# Shaping an antibody against a bacterial DUF1508 protein

The target is a bacterial DUF1508 domain-containing protein, shown here as a sequence that may be just one domain. Its binding site consists mostly of loops and neighboring strands.

Target: MAQGYYKLKGGASYRFTLLAANHEVILTSQSYDSKAGAEGGIESVRNNGPDAKNFEKKVSSASQPYFVLKAGNGQIIGTSEMYSSEAARDNGIASVQTNSPSATVKEE

Starting antibody Fv: VH: EVQLVESGGGLIQPGGSLRLSCAASGLTFSKSAMSWVRQAPGKGLEWVSVINGEGKTYYADSVKGRFTISRDNSKNTLYLQMNSLRAEDTAVYYCARFGPGLSSWGQGTLVTVSS VL: DIQMTQSPSSLSASVGDRVTITCQASQDIDMDLNWYQQKPGKAPKLLIYDELLLQTGVPSRFSGSGSGTDFTFTISSLQPEDIATYYCQQGYNSRLTFGQGTRLEIK

A model of the two together, with the target as the first chain:
């Protein structure tokens, strides 16, 4: 089966995204001030992403469903895109659960 | 508590040079990305330069070749060497910590370039 | 170069109003968009980072939203202390460009 991957982007700051096998971005990290920080964030997403309890379903100020993934300390470690429906948002959560634990890292 | 204190501003003639310093405390300086941002009197914010924790540097086109950002991790100090100064470089220069966003700012130091 | 265009350049509103400021990037910048408040004579203050996330200590009446190139900053109920100039800033390409700013006044 084709599988998702993490894309790690570096520069003045670092950021990673998790993509599904179809190359759609399903989770975007906060920015990090170091590569090591971003790599630690990827490991946190691997550890927390399989468990549905770590997701918080949210609605933006423009009334768009989205979600965040949290670490055990309550820190947000990833944020979804904005969705057109709650059903699409829930599919996004399932995709993060499937792809997060074993996806390889590609550096940009 | 993160504290950033700029110094080295002053009045200089066009073509002159100044070095700005920013003393940092309350953070792991060697791992932090640090930036200079300036604001001309009555104008908006303009990014100048950034140096990441690995020492990689980036510059606005308006200052590239004239300004050099550097850091001394042993002294927790950020520098901006400004050469070939022009009247349009007149501004308050802020030191800021980047990541995520420009999360901590100094009070600024005024640089005036005037004949 | 990534250009950041804010609208409006100035805005006047009453206490209690919902205030909306927009920021448009010349290309897709993912969620790498931050919002700052600057009061006269003071350094800027980070309010929102990475499009949506509130900086510690920032009141919940401040929020952000967006879609890759078009970003919105909202104050749900304007307070007198919110008089300031607001800036967006992108960091996607390691060049930390700011919008031109939006000056907000109370009627």

Residues are numbered sequentially within the target, VH and VL, not by an antibody scheme. All structures and outcomes here are computed predictions, and none comes from an experiment.

Initially, VH CDR-H2 and VL CDR-L3 meet the loop around target A12, while VL D32 and D50 form salt bridges with target R15. Each candidate is built from and compared with the current lead, the best design so far.

## VL D30G

What follows from removing this CDR-L1 side chain? The modelled interaction gets stronger, and D30G enters the lead. Neither residue holds a steady target contact, and VL L53 loses its packing on target I76, so contacts do not explain the gain.

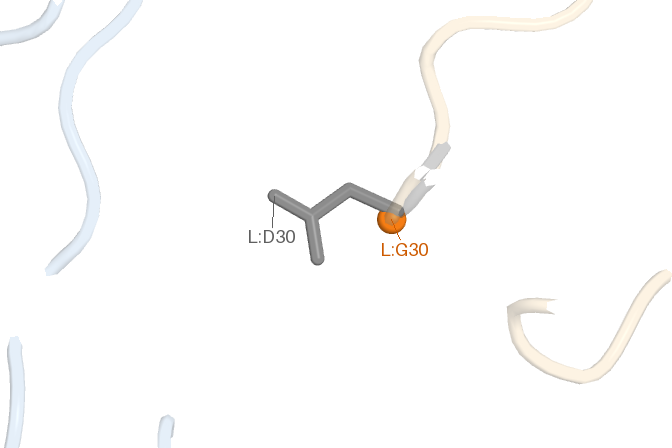
VL D30G has no target residue near enough to draw; close-ups show old side chains in gray, new ones in orange and target residues in blue. Only one of the repeated predictions is pictured each time, with dashes for its possible hydrogen bonds; a bond that most other predictions lack is treated as absent in the text.

## VH Y58V

Can valine replace this CDR-H2 tyrosine? The calculation strongly disfavors it. Tyrosine lies against target G11, whereas the candidate has no reliable docking position. A glycine leaves backbone exposed, which a broad ring probably covers better than a short, branched side chain.

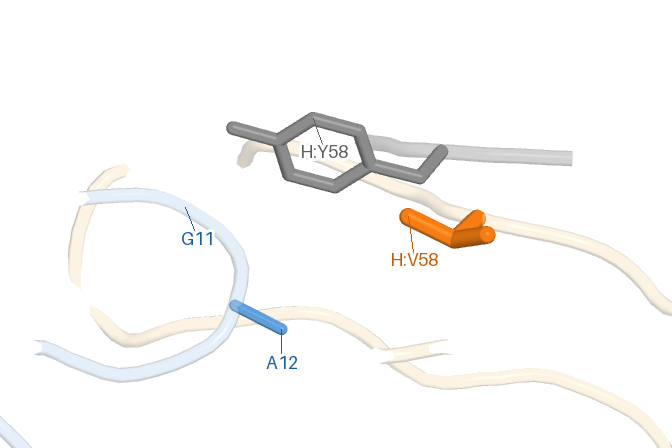
VH Y58V with target G11 and A12.

## VH A33H and E54D

How does a larger CDR-H1 residue fare alongside a shorter CDR-H2 acid? The predicted effect is strongly negative. In the lead, VH A33 grazes target A12 and VH E54 hydrogen-bonds to target Y14; the candidate cannot be placed with confidence. Histidine may crowd the loop, or aspartate may fall short.

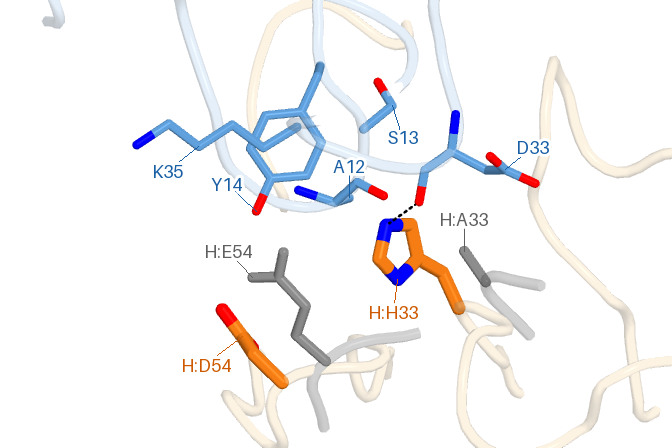
VH A33H and E54D with target A12, S13, Y14, D33 and K35.

## VL S94D

What does an acid do at this CDR-L3 position? The candidate is inferior by the score. Serine packs against target A12 and hydrogen-bonds to its backbone, while aspartate only brushes G10 through A12. VL D50 also loses its hydrogen bonds to target S31. Unlike serine's hydroxyl, a carboxylate cannot donate to a backbone carbonyl, which may matter here.

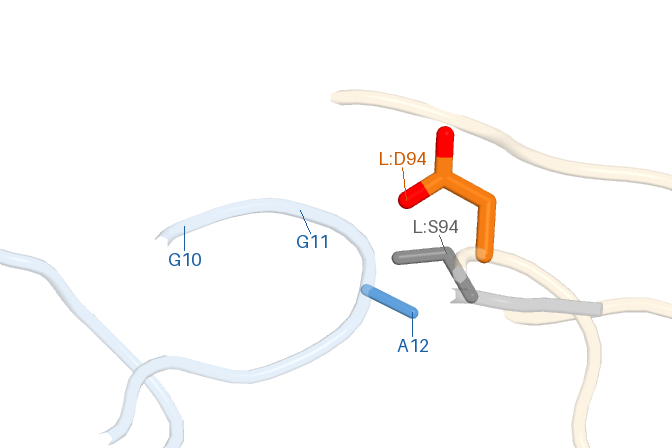
VL S94D with target G10, G11 and A12.

## VL S94M

And methionine in the same place? It is predicted to destabilize the complex greatly, and no dependable arrangement emerges. The longer side chain lacks the hydroxyl that bonds to target A12 and may also need more room than the loop allows.

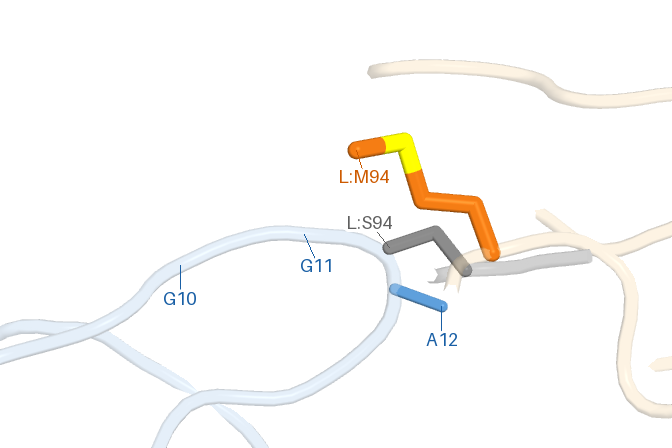
VL S94M with target G10, G11 and A12.

## VL M31R and L96W

What happens with arginine in CDR-L1 and tryptophan in CDR-L3? The calculation favors the pair, and both join the lead. VL M31 rested against target T28 and T79; arginine instead hydrogen-bonds to the backbone of S80. Tryptophan reaches target A12, where leucine had no lasting contact. VH A33 and G53 also gain backbone hydrogen bonds with target D33. Either mutation, or both, could supply the benefit.

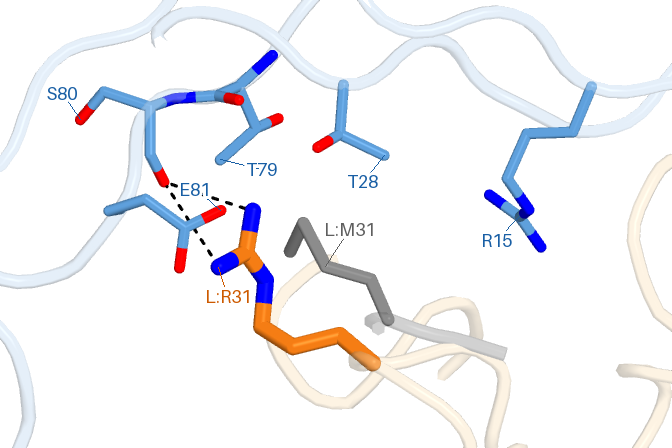
VL M31R with target R15, T28, T79, S80 and E81.

## VH G53R and F98M

How does the complex respond to these CDR-H2 and CDR-H3 changes? The modelled interaction gets much weaker, with no trustworthy pose. In the lead, VH G53 bonds backbone to backbone with target D33, and VH F98 spans target S13 and S31 through D33. Arginine could obstruct that close approach, though the mutations are not separated here.

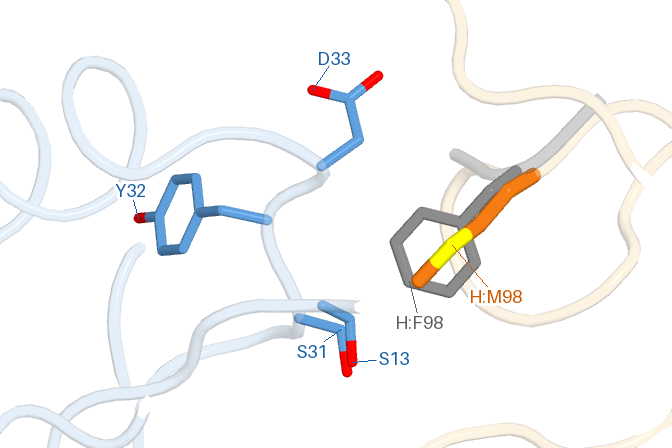
VH F98M with target S13, S31, Y32 and D33.

## VH N52F

Does a ring suit this CDR-H2 position? The candidate is far inferior by the score. Asparagine hydrogen-bonds to the backbone of target G11 and leans on A12. Phenylalanine cannot make that bond and is bulkier, plausibly explaining why its complex is uncertain.

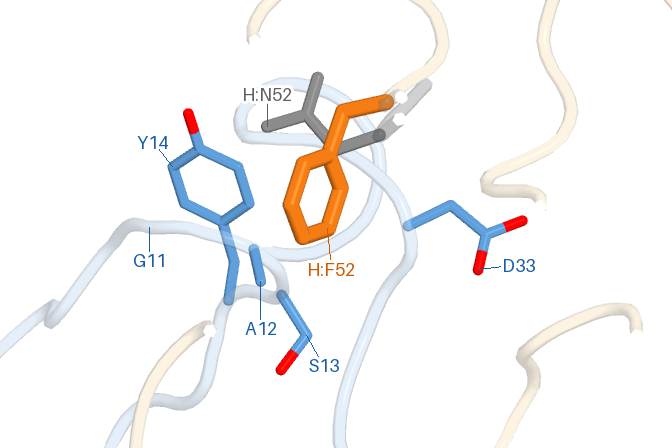
VH N52F, overlaid on the lead's pose, with target G11 through Y14 and D33.

## VH V50Y and VL D32E

What comes of enlarging both residues? The predicted effect is sharply negative. Locally, little looks amiss: tyrosine keeps valine's packing on target A12 and adds a hydrogen bond to its backbone, while glutamate retains the R15 salt bridge. However, VH A33, E54 and F98 lose contacts with target D33, S34 and Y32, respectively. The extra bulk may shift the interface.

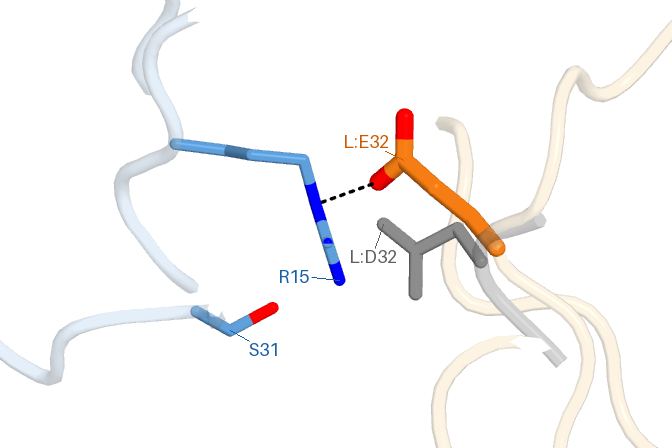
VL D32E with target R15 and S31.

## VH F98M and VL L52F

What if CDR-H3 gives up a ring and CDR-L2 acquires one? The pair is predicted to stabilize the complex, and both mutations are kept. Methionine retains only target S13 among phenylalanine's partners. VL L52 scarcely reached target Y66, T79 and M82, but F52 settles against S60, Y66 and M82, a patch whose aromatic and nonpolar groups should suit a ring. VL R31 also gains a hydrogen bond to target T28.

Neither mutation earns the credit alone. Still, F98M is tolerated here, casting suspicion on G53R in the earlier pairing.

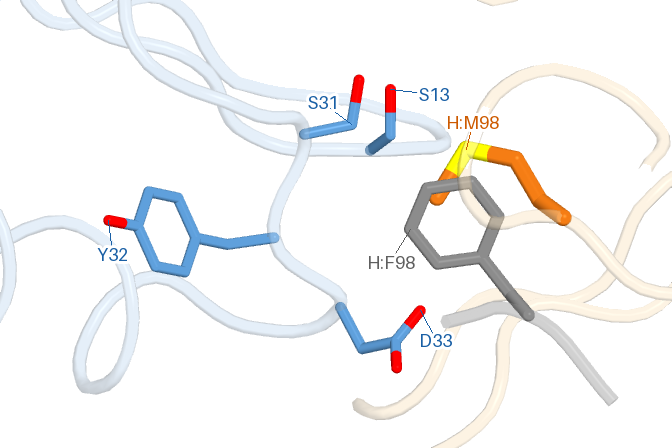
VH F98M with target S13, S31, Y32 and D33.

## VL D50V

How does a nonpolar residue do at this CDR-L2 site? The modelled interaction becomes far weaker. Valine trades the salt bridge with target R15 for packing on T28, and VL F52 loses touch with target S60. The new contact seems a poor substitute for a charge pair.

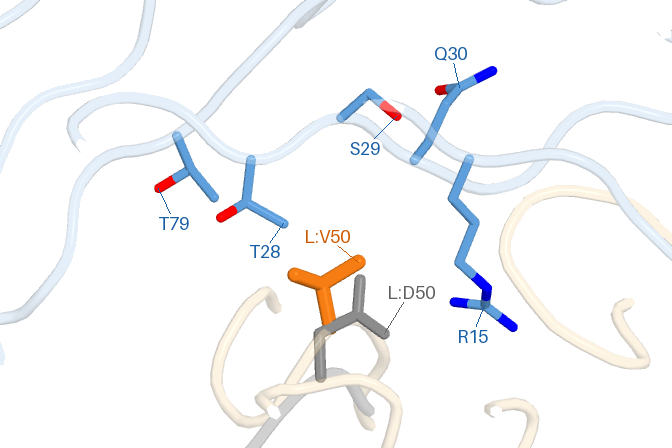
VL D50V with target R15, T28, S29, Q30 and T79.

## VH K56Y and VL R31K

What do a CDR-H2 tyrosine and a CDR-L1 lysine bring? They are heavily disfavored by the calculation. Both residues at VH position 56 only skim target Y14. VL R31 hydrogen-bonds to target T28 and the backbone of T79 and S80, whereas lysine keeps just S80. Arginine's branched tip may matter beyond its charge, although K56Y could contribute to the loss.

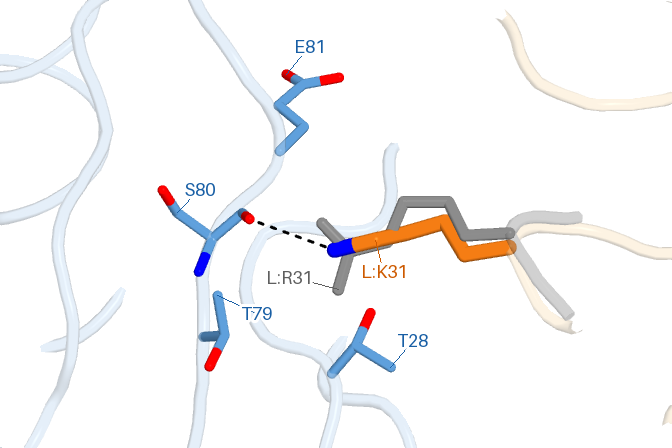
VL R31K with target T28, T79, S80 and E81.

## VL D50E and L53A

Can CDR-L2 take a longer acid and a smaller hydrophobic residue? This candidate scores as far inferior. Glutamate contacts target Q30 and hydrogen-bonds to S31 but gives up the R15 salt bridge. Alanine loses leucine's packing on target Y66 and T79. Both losses may count, and the first echoes D50V.

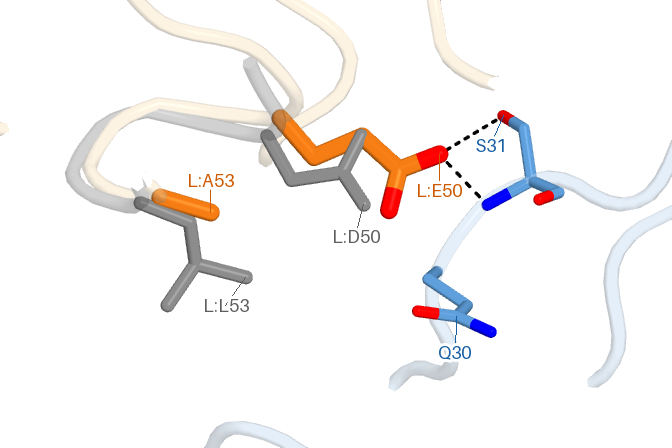
VL D50E and L53A with target Q30 and S31, the lead overlaid on the candidate's pose.

## VL L53I and S94T

What about two conservative mutations? They are predicted to destabilize the complex severely. Isoleucine keeps target T79 but loses Y66. Threonine rests on target G11, without serine's hydrogen bond to A12. Both branch next to the backbone, which may spoil the fit despite their similar chemistry.

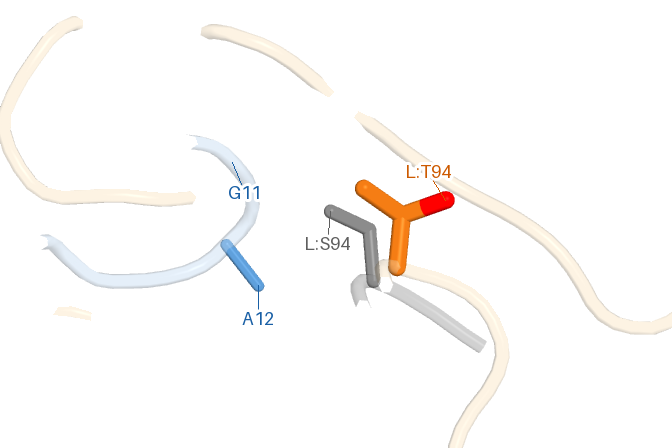
VL S94T with target G11 and A12.

## VH Y58M and VL F52E

How do methionine and glutamate compare with these two aromatics? The predicted effect is very negative, and the binding geometry is unresolved. In the lead, VH Y58 covers target G11 and A12, while VL F52 meets target S60, Y66 and M82. Losing either ring could be responsible, and an acid seems ill suited to the latter patch.

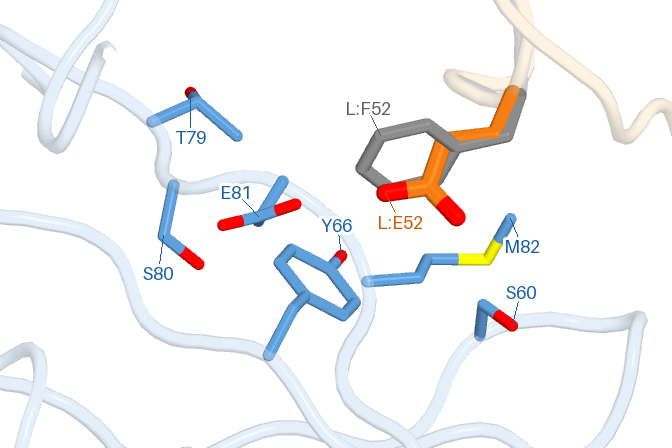
VL F52E, overlaid on the lead's pose, with target S60, Y66 and T79 through M82.

## VL R31T

What does threonine do here? The modelled interaction weakens greatly. Arginine's hydrogen bonds to target T28, T79 and S80 give way to a faint touch on T28. With R31K, this suggests that both reach and multiple donor groups matter.

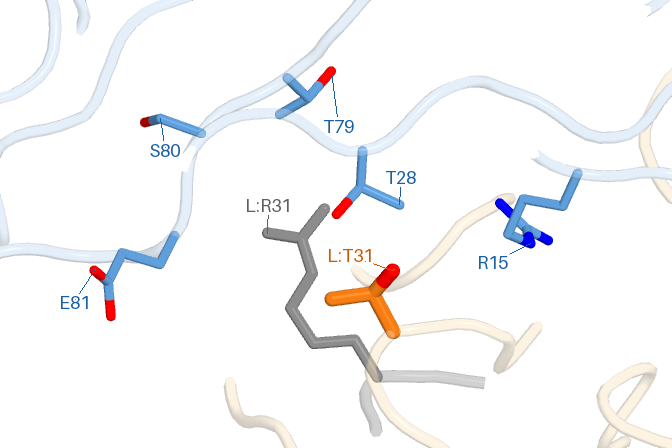
VL R31T with target R15, T28, T79, S80 and E81.

## What this target wants

The best design carries VH F98M and VL D30G, M31R, L52F and L96W. It is far superior to the start by the score, and its interface is predicted with confidence.

Final design: VH: EVQLVESGGGLIQPGGSLRLSCAASGLTFSKSAMSWVRQAPGKGLEWVSVINGEGKTYYADSVKGRFTISRDNSKNTLYLQMNSLRAEDTAVYYCARMGPGLSSWGQGTLVTVSS VL: DIQMTQSPSSLSASVGDRVTITCQASQDIGRDLNWYQQKPGKAPKLLIYDEFLLQTGVPSRFSGSGSGTDFTFTISSLQPEDIATYYCQQGYNSRWTFGQGTRLEIK

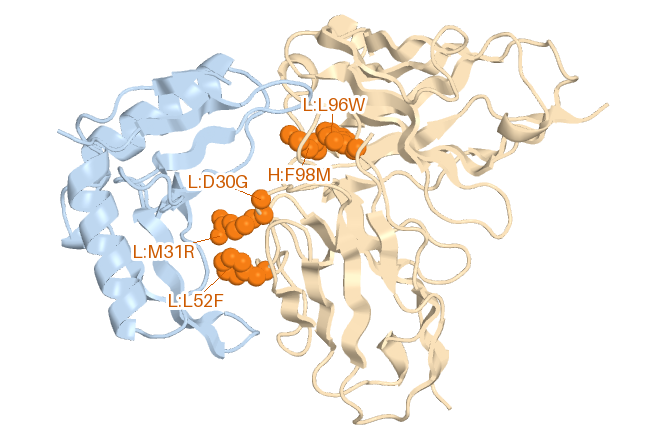
The final complex, with the target pale blue, the binder pale orange and mutated side chains as orange spheres.

Around target G11 and A12, the predictions favor small hydrogen-bonding residues, VH N52 and VL S94, surrounded by packing from VH V50, VH Y58 and VL W96. Nearby, VH E54 reaches target Y14, and compact VH A33 and G53 sit beside target D33.

At target R15, the favored designs keep two aspartates, VL D32 and D50. Target T28, T79 and S80 suit a long, multiple donor, VL R31, while the Y66 patch suits aromatic VL F52 and nonpolar VL L53.

The predictions argue against adding bulk or charge at the small residues facing the A12 loop, breaking an R15 salt bridge, or removing the rings at VH 58 and VL 52. Even conservative replacements deserve caution, though evidence from paired mutations applies most firmly to the pair.